Q: What must a binder solve on this response regulator receiver domain-containing protein from Desulfobulbales?

A: The site sets an exposed strand edge, which needs backbone hydrogen bonds, beside a helix mixing greasy, polar and acidic side chains. Structures and outcomes here are all computed, so they may be mistaken.

Q: The target is MSQKRILVVDDAPINLELLVGLLEEKYEVAAASTGDAALQIAQSTNPPDLILLDIVMPGKDGREVCRMLKADIATAHIPIVFFSGKASDEECDHCMELGGIAYLKKPVDAVSLFSICEIILPNKVDGVEQNIPVSSCKTKNSENLSVD

The starting 69-residue minibinder is SNEYLSESLLEILFRVLELIKEGNDEEAKRVAKEAGYDFDKIKKFLIEIINDPEMEDLREQLERYRRRQ

How do they meet?

A: Binder Asn2, Tyr4 and Ser6 pair with the backbone of target Lys105, Tyr103 and Ile101. The binder's third helix lies against target Ser115, Ile116, Glu118 and Ile119.

Q: The first trial is N2Q+S6M+Y37V+F45V. Besides that pairing by Asn2 and Ser6, loop residue Tyr37 grazes target Ile119, and helical Phe45 covers Ser115, Ile116 and Ile119. Is the variant a weaker or stronger partner?

A: Far weaker, it appears, with no reliable predicted pose. Shrinking Phe45 may uncover the greasy patch, but any of the changes could contribute.

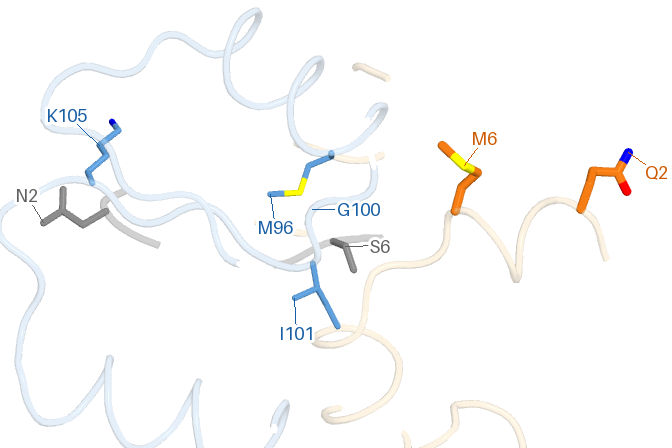
S6M and N2Q overlaid on the earlier pose near target Ile101 and Lys105, with old side chains gray, new ones orange and target residues blue. In every panel, a dashed line is a polar contact in that particular model; the text follows the consensus of the predictions, so the two can differ.

Q: Lys41, in the binder's third helix, forms a salt bridge with target Glu118. Would K41Y help or hurt?

A: Hurt badly, by prediction, leaving no trustworthy pose. Tyrosine cannot replace the charge, which may explain it.

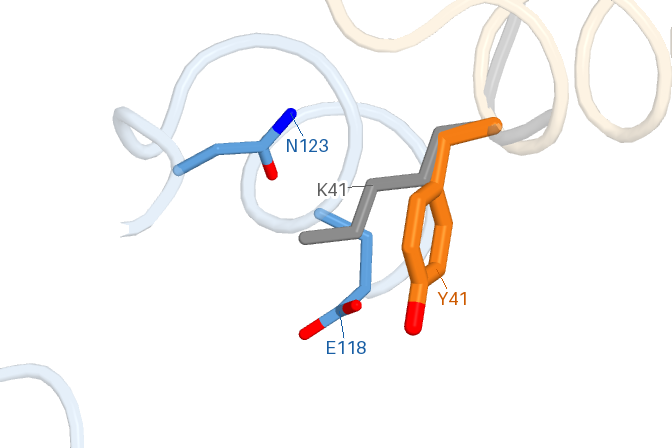
K41Y overlaid on the earlier pose near target Glu118 and Asn123.

Q: Glu3, on the binder's strand, rests on target Leu104 and Ser112. How does E3F rank against the running best?

A: They look equivalent in the model. The pose shifts, and the ring touches the same residues while Phe45 loses target Ile116, so greasiness alone seems insufficient. Glu3 stays.

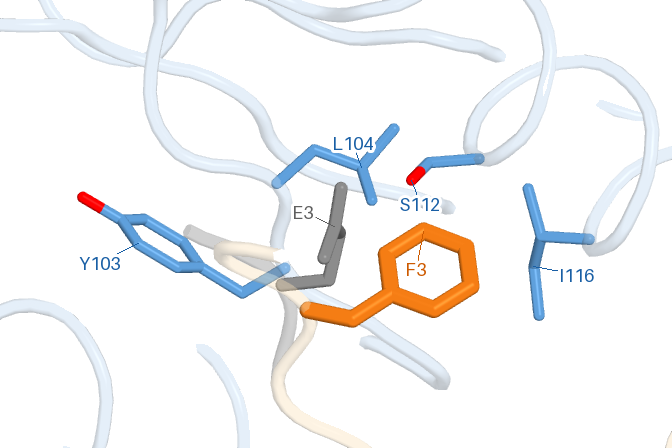
E3F beside target Leu104, Ser112 and Ile116.

Q: Binder loop residue Asp52 just brushes target Val111. What is the binding consequence of D52E?

A: Enhanced predicted binding, making this the running best. Glu52 still only brushes Val111, but binder Glu54 gains contacts with Val111 and Ser112, and Met55 with Ser115. The longer side chain may help by reseating the loop.

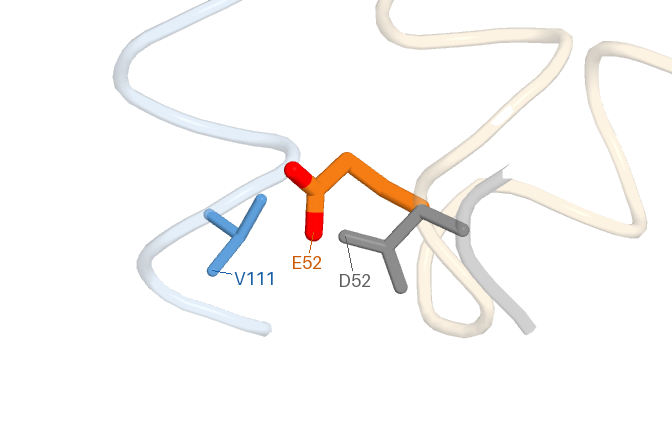
D52E near target Val111.

Q: Take E18Q+L19N+K41P+E48M. Binder Glu18 and Leu19, in the first helix, lack steady target contacts; Lys41 pairs with Glu118, and third-helix Glu48 hydrogen-bonds to Ser115. Any binding penalty?

A: Yes, a predicted penalty. In a shifted pose, Pro41 meets target Glu118 and Ile119, Met48 loses the hydrogen bond, and binder Lys44 takes up Glu118. Proline may strain the helix, though its effect is not isolated.

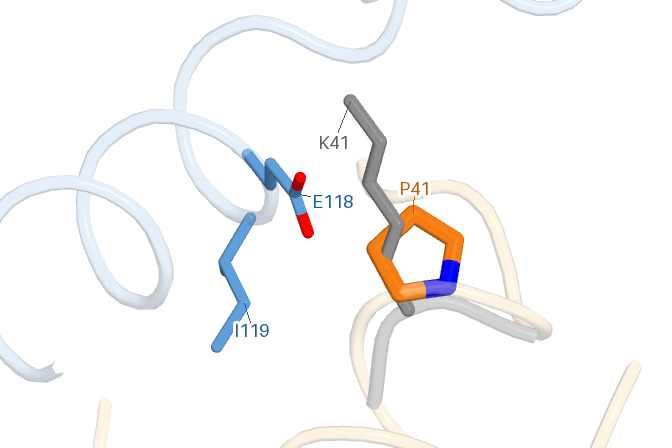
K41P near target Glu118 and Ile119, with the old binder overlaid on the new pose.

Q: With Glu52 in place and Lys41 still bridging to target Glu118, how does K41Y change affinity?

A: It probably lowers it sharply. Tyr41 lies against target Glu118, Pro122 and Lys124, and Lys44 picks up the salt bridge, but the loop contacts gained with D52E vanish. The ring may unsettle how this helix and loop sit.

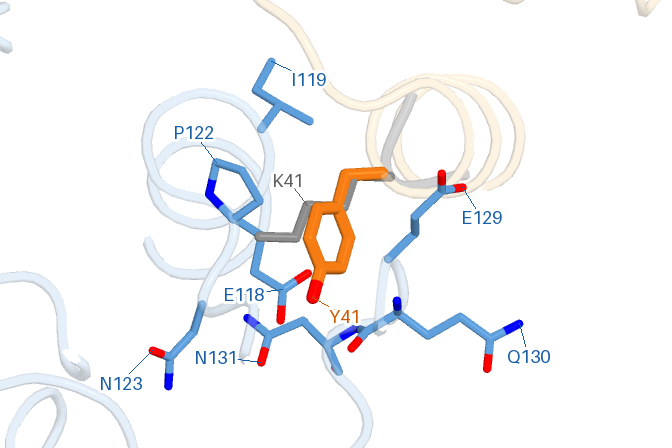
K41Y near target Glu118, Pro122 and Asn123.

Q: Consider K21R+K29R+K41D+E54G. Binder Lys21 grazes target Leu145, Lys29 has no steady partner, Lys41 pairs with Glu118, and loop residue Glu54 touches Asp109, Val111 and Ser112. Weaker or stronger?

A: Much weaker, it appears, with no dependable predicted pose. Asp41 could repel Glu118, and glycine could loosen the loop; these effects cannot be separated.

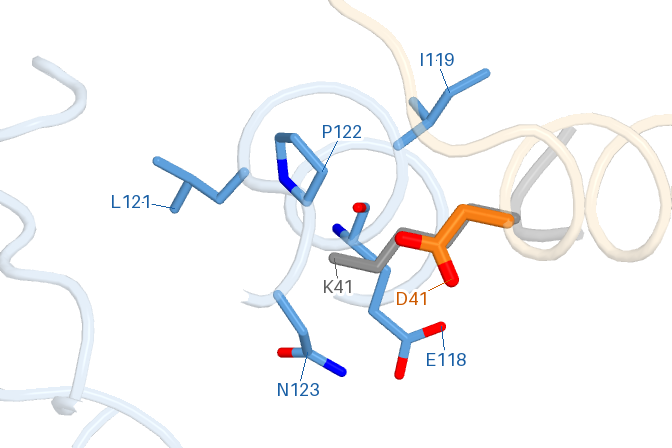
K41D near target Glu118 and Ile119.

Q: Binder Tyr4 sits on target Cys92 and Tyr103, first-helix Leu9 on Ile101; Tyr37 skims Ile101 and Ile119, and Glu48 bonds to Ser115. Would Y4R+L9H+Y37F+E48N help or hurt?

A: Hurt greatly, the model suggests, and no convincing pose emerges. Putting polar groups at positions 4 and 9, against largely nonpolar partners, is one plausible cause.

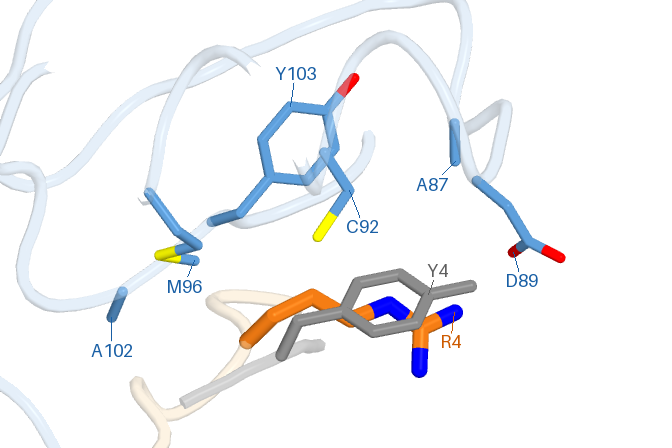
Y4R overlaid on the earlier pose near target Cys92, Met96 and Tyr103.

Q: Binder Glu3 contacts target Leu104 and Ser112, its strand neighbor Leu5 skims Ala102 and Ile116, and in the first helix Leu13 grazes Ile119 while Glu22 has no steady partner. How does E3H+L5Q+L13W+E22K rank?

A: The running best is predicted to bind far more strongly; the variant's pose is uncertain. Replacing the leucines might disturb the binder's own packing, but their sparse target contacts settle nothing.

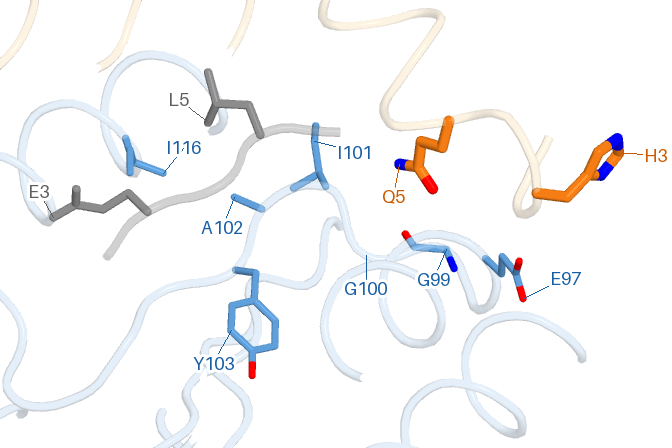
E3H and L5Q overlaid on the earlier pose near target Ala102, Tyr103 and Ile116.

Q: Binder Glu48 hydrogen-bonds to target Ser115. What follows from E48D?

A: Essentially unaltered predicted binding. The pose shifts and the shorter acid keeps the bond, suggesting some freedom in length. Glu48 stays.

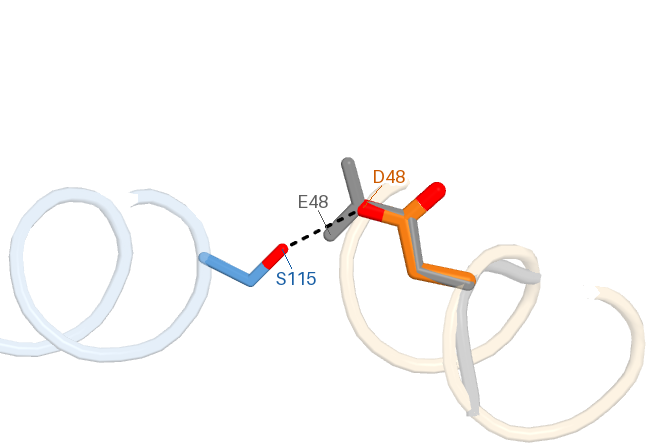
E48D near target Ser115, with the old binder overlaid on the new pose.

Q: Binder Glu3 lies on target Leu104 and hydrogen-bonds to Ser112. Any penalty from E3M?

A: None; it is a predicted bonus and becomes the running best. Met3 touches both residues and also Ile116, perhaps because a flexible nonpolar chain reaches where phenylalanine's rigid ring does not. The gain comes although Phe45 loses Ile116 and Lys41 loses its salt bridge, so that bridge seems dispensable here.

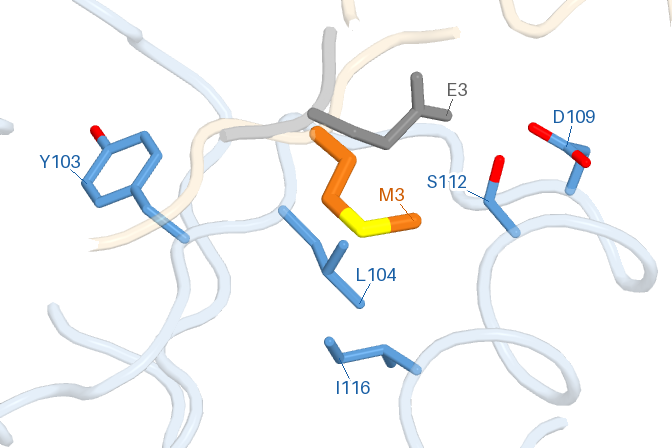
E3M beside target Leu104, Ser112 and Ile116.

Q: Lys21, in the binder's first helix, now has no steady target contact. How does K21R change affinity?

A: It probably leaves it unchanged. Arginine keeps the charge and finds no partner either, so it is set aside.

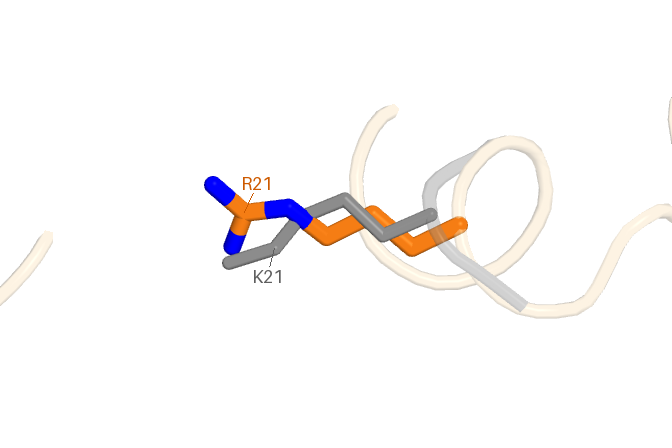
K21R, with no target residue close enough to draw.

Q: Binder Ser1 grazes target Ser112, Leu5 skims Met96, Ile101, Ala102 and Ile116, and Asp38 and Lys43 now lack steady contacts. Is S1L+L5F+D38L+K43L a weaker or stronger partner?

A: Far weaker, apparently, with no credible modelled pose. Phe5 might crowd the strand pairing, though the contacts do not identify a cause.

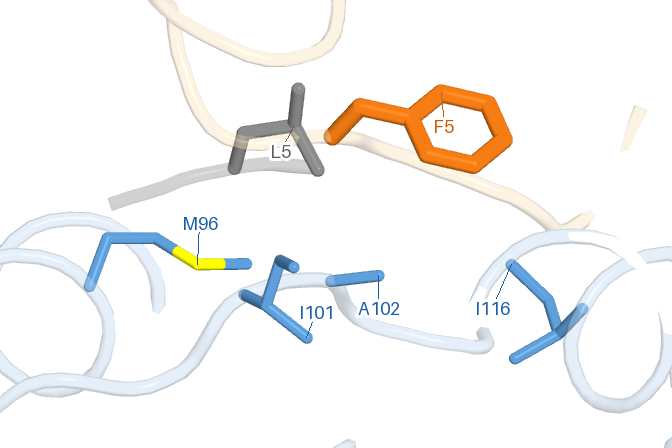
L5F near target Met96, Ile101, Ala102 and Ile116.

Q: Binder Glu18 makes no lasting target contact. Would E18Q alone help or hurt?

A: Neither, really, in the prediction. Gln18 also stays clear, so this charge seems unimportant. Glu18 remains.

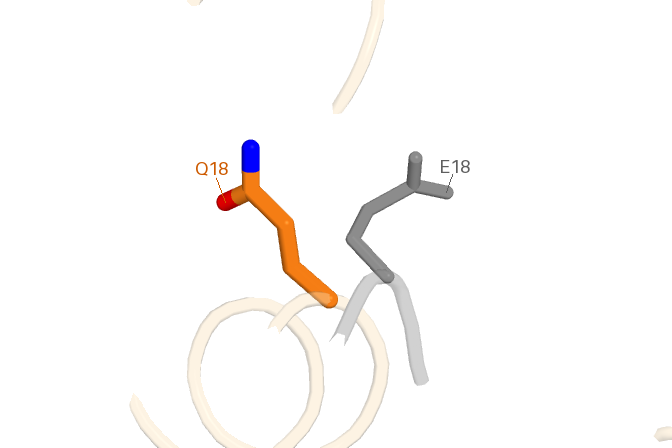
E18Q, with no target residue within drawing range.

Q: Binder Asn2 pairs with and rests against target Lys105, while Lys21, third-helix Ile47 and loop residue Met55 currently have no steady partners. How does N2G+K21R+I47Y+M55F rank?

A: The variant appears stronger in the model and becomes the running best. The pose shifts, Gly2 keeps the backbone bond, and Phe55 settles on target Val111 and Ser112; Arg21 and Tyr47 find no partners. The new ring contact is a plausible contributor, but only K21R has a separate trial, where it makes little difference.

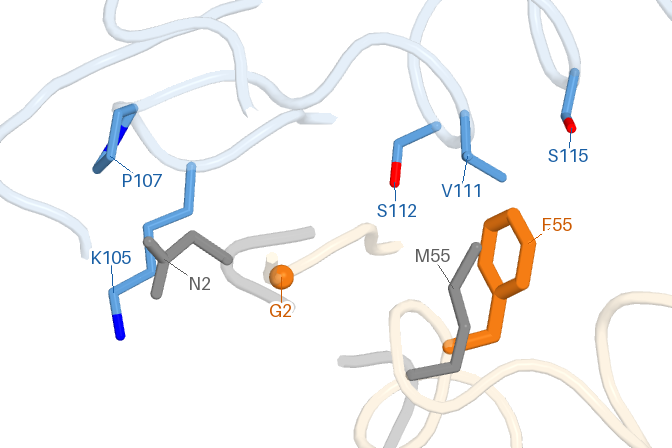
N2G and M55F near target Lys105, Val111 and Ser112.

Q: Binder Glu54 touches target Val111 and the like-charged Asp109. What is the consequence of E54Q?

A: Predicted binding is about unaltered. In a shifted pose, Gln54 only skims those residues and Ser112, so reduced repulsion may be offset by looser packing. Glu54 stays.

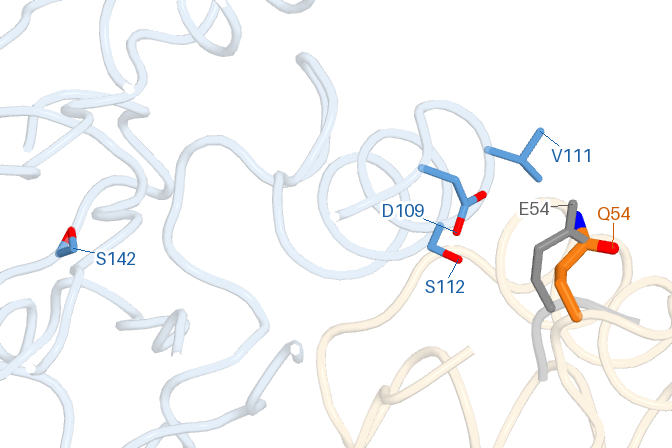
E54Q near target Asp109, Val111 and Ser112.

Q: Binder Glu48 still bonds to target Ser115. Any penalty from E48K?

A: None predicted, and no bonus either, so it is not kept. Lys48 retains the bond, plausibly because serine's hydroxyl can both donate and accept. The pose shifts, binder Ser1 gains a bond to Ser112, and the Lys44–Glu118 and Phe55–Ser112 contacts lapse.

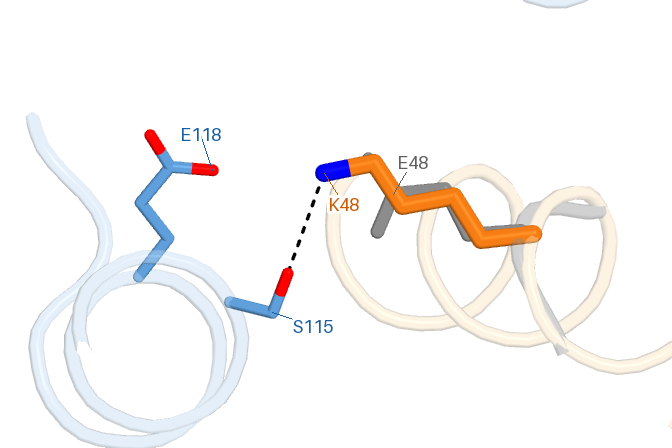
E48K near target Ser115 and Glu118, with the old binder overlaid on the new pose.

Q: Binder Lys41 now hydrogen-bonds to the backbone of target Leu121. How does K41Y change affinity here?

A: It probably leaves it about the same, and Lys41 stays. The pose shifts, with Tyr41 against target Glu118 and Pro122. Unlike in the earlier trials, Lys44 already pairs with Glu118, and Met3 and Phe55 may steady the binder enough to tolerate the ring.

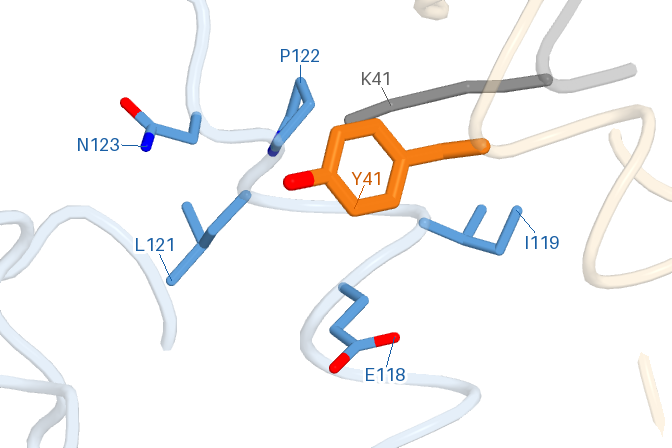
K41Y near target Glu118, Leu121 and Pro122.

Q: Which design is best overall?

A: The one carrying N2G+E3M+K21R+I47Y+D52E+M55F, with a confidently modelled interface and far better predicted binding than the start.

Its sequence is SGMYLSESLLEILFRVLELIREGNDEEAKRVAKEAGYDFDKIKKFLYEIINEPEFEDLREQLERYRRRQ

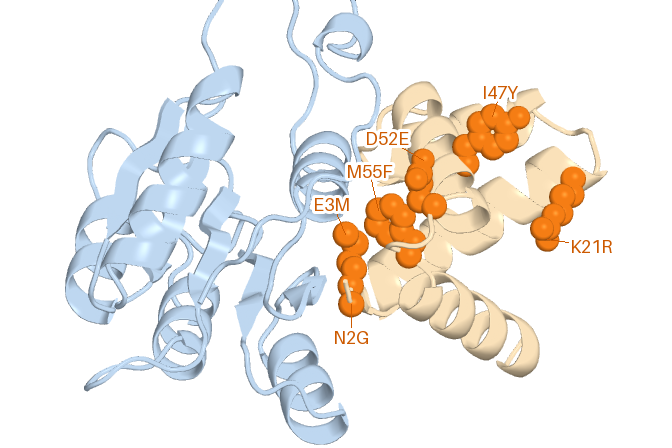
The whole final complex, with the target pale blue, the binder pale orange and side chains differing from the start as orange spheres.

Q: What does this target want from a binder?

A: The predictions favor backbone pairing from binder positions 2, 4 and 6, with flexible, nonpolar Met3 reaching target Leu104 and Ile116. The best design also sets Tyr4 on Cys92 and Tyr103, Leu9 on Ile101, and Tyr37, Ile42 and Phe45 on Ile119, though none is varied alone. Glutamate beats aspartate at 52, and Phe55 covers Val111 as part of a favorable combination.

Position 48 accepts either charge while bonding to Ser115, and a lysine at 41 or 44 typically meets Glu118. Tyrosine at 41 is at best neutral. Combinations that put proline or an acid there, shrink Phe45, replace Leu5 or make positions 4 and 9 more polar are all disfavored, although individual blame remains uncertain.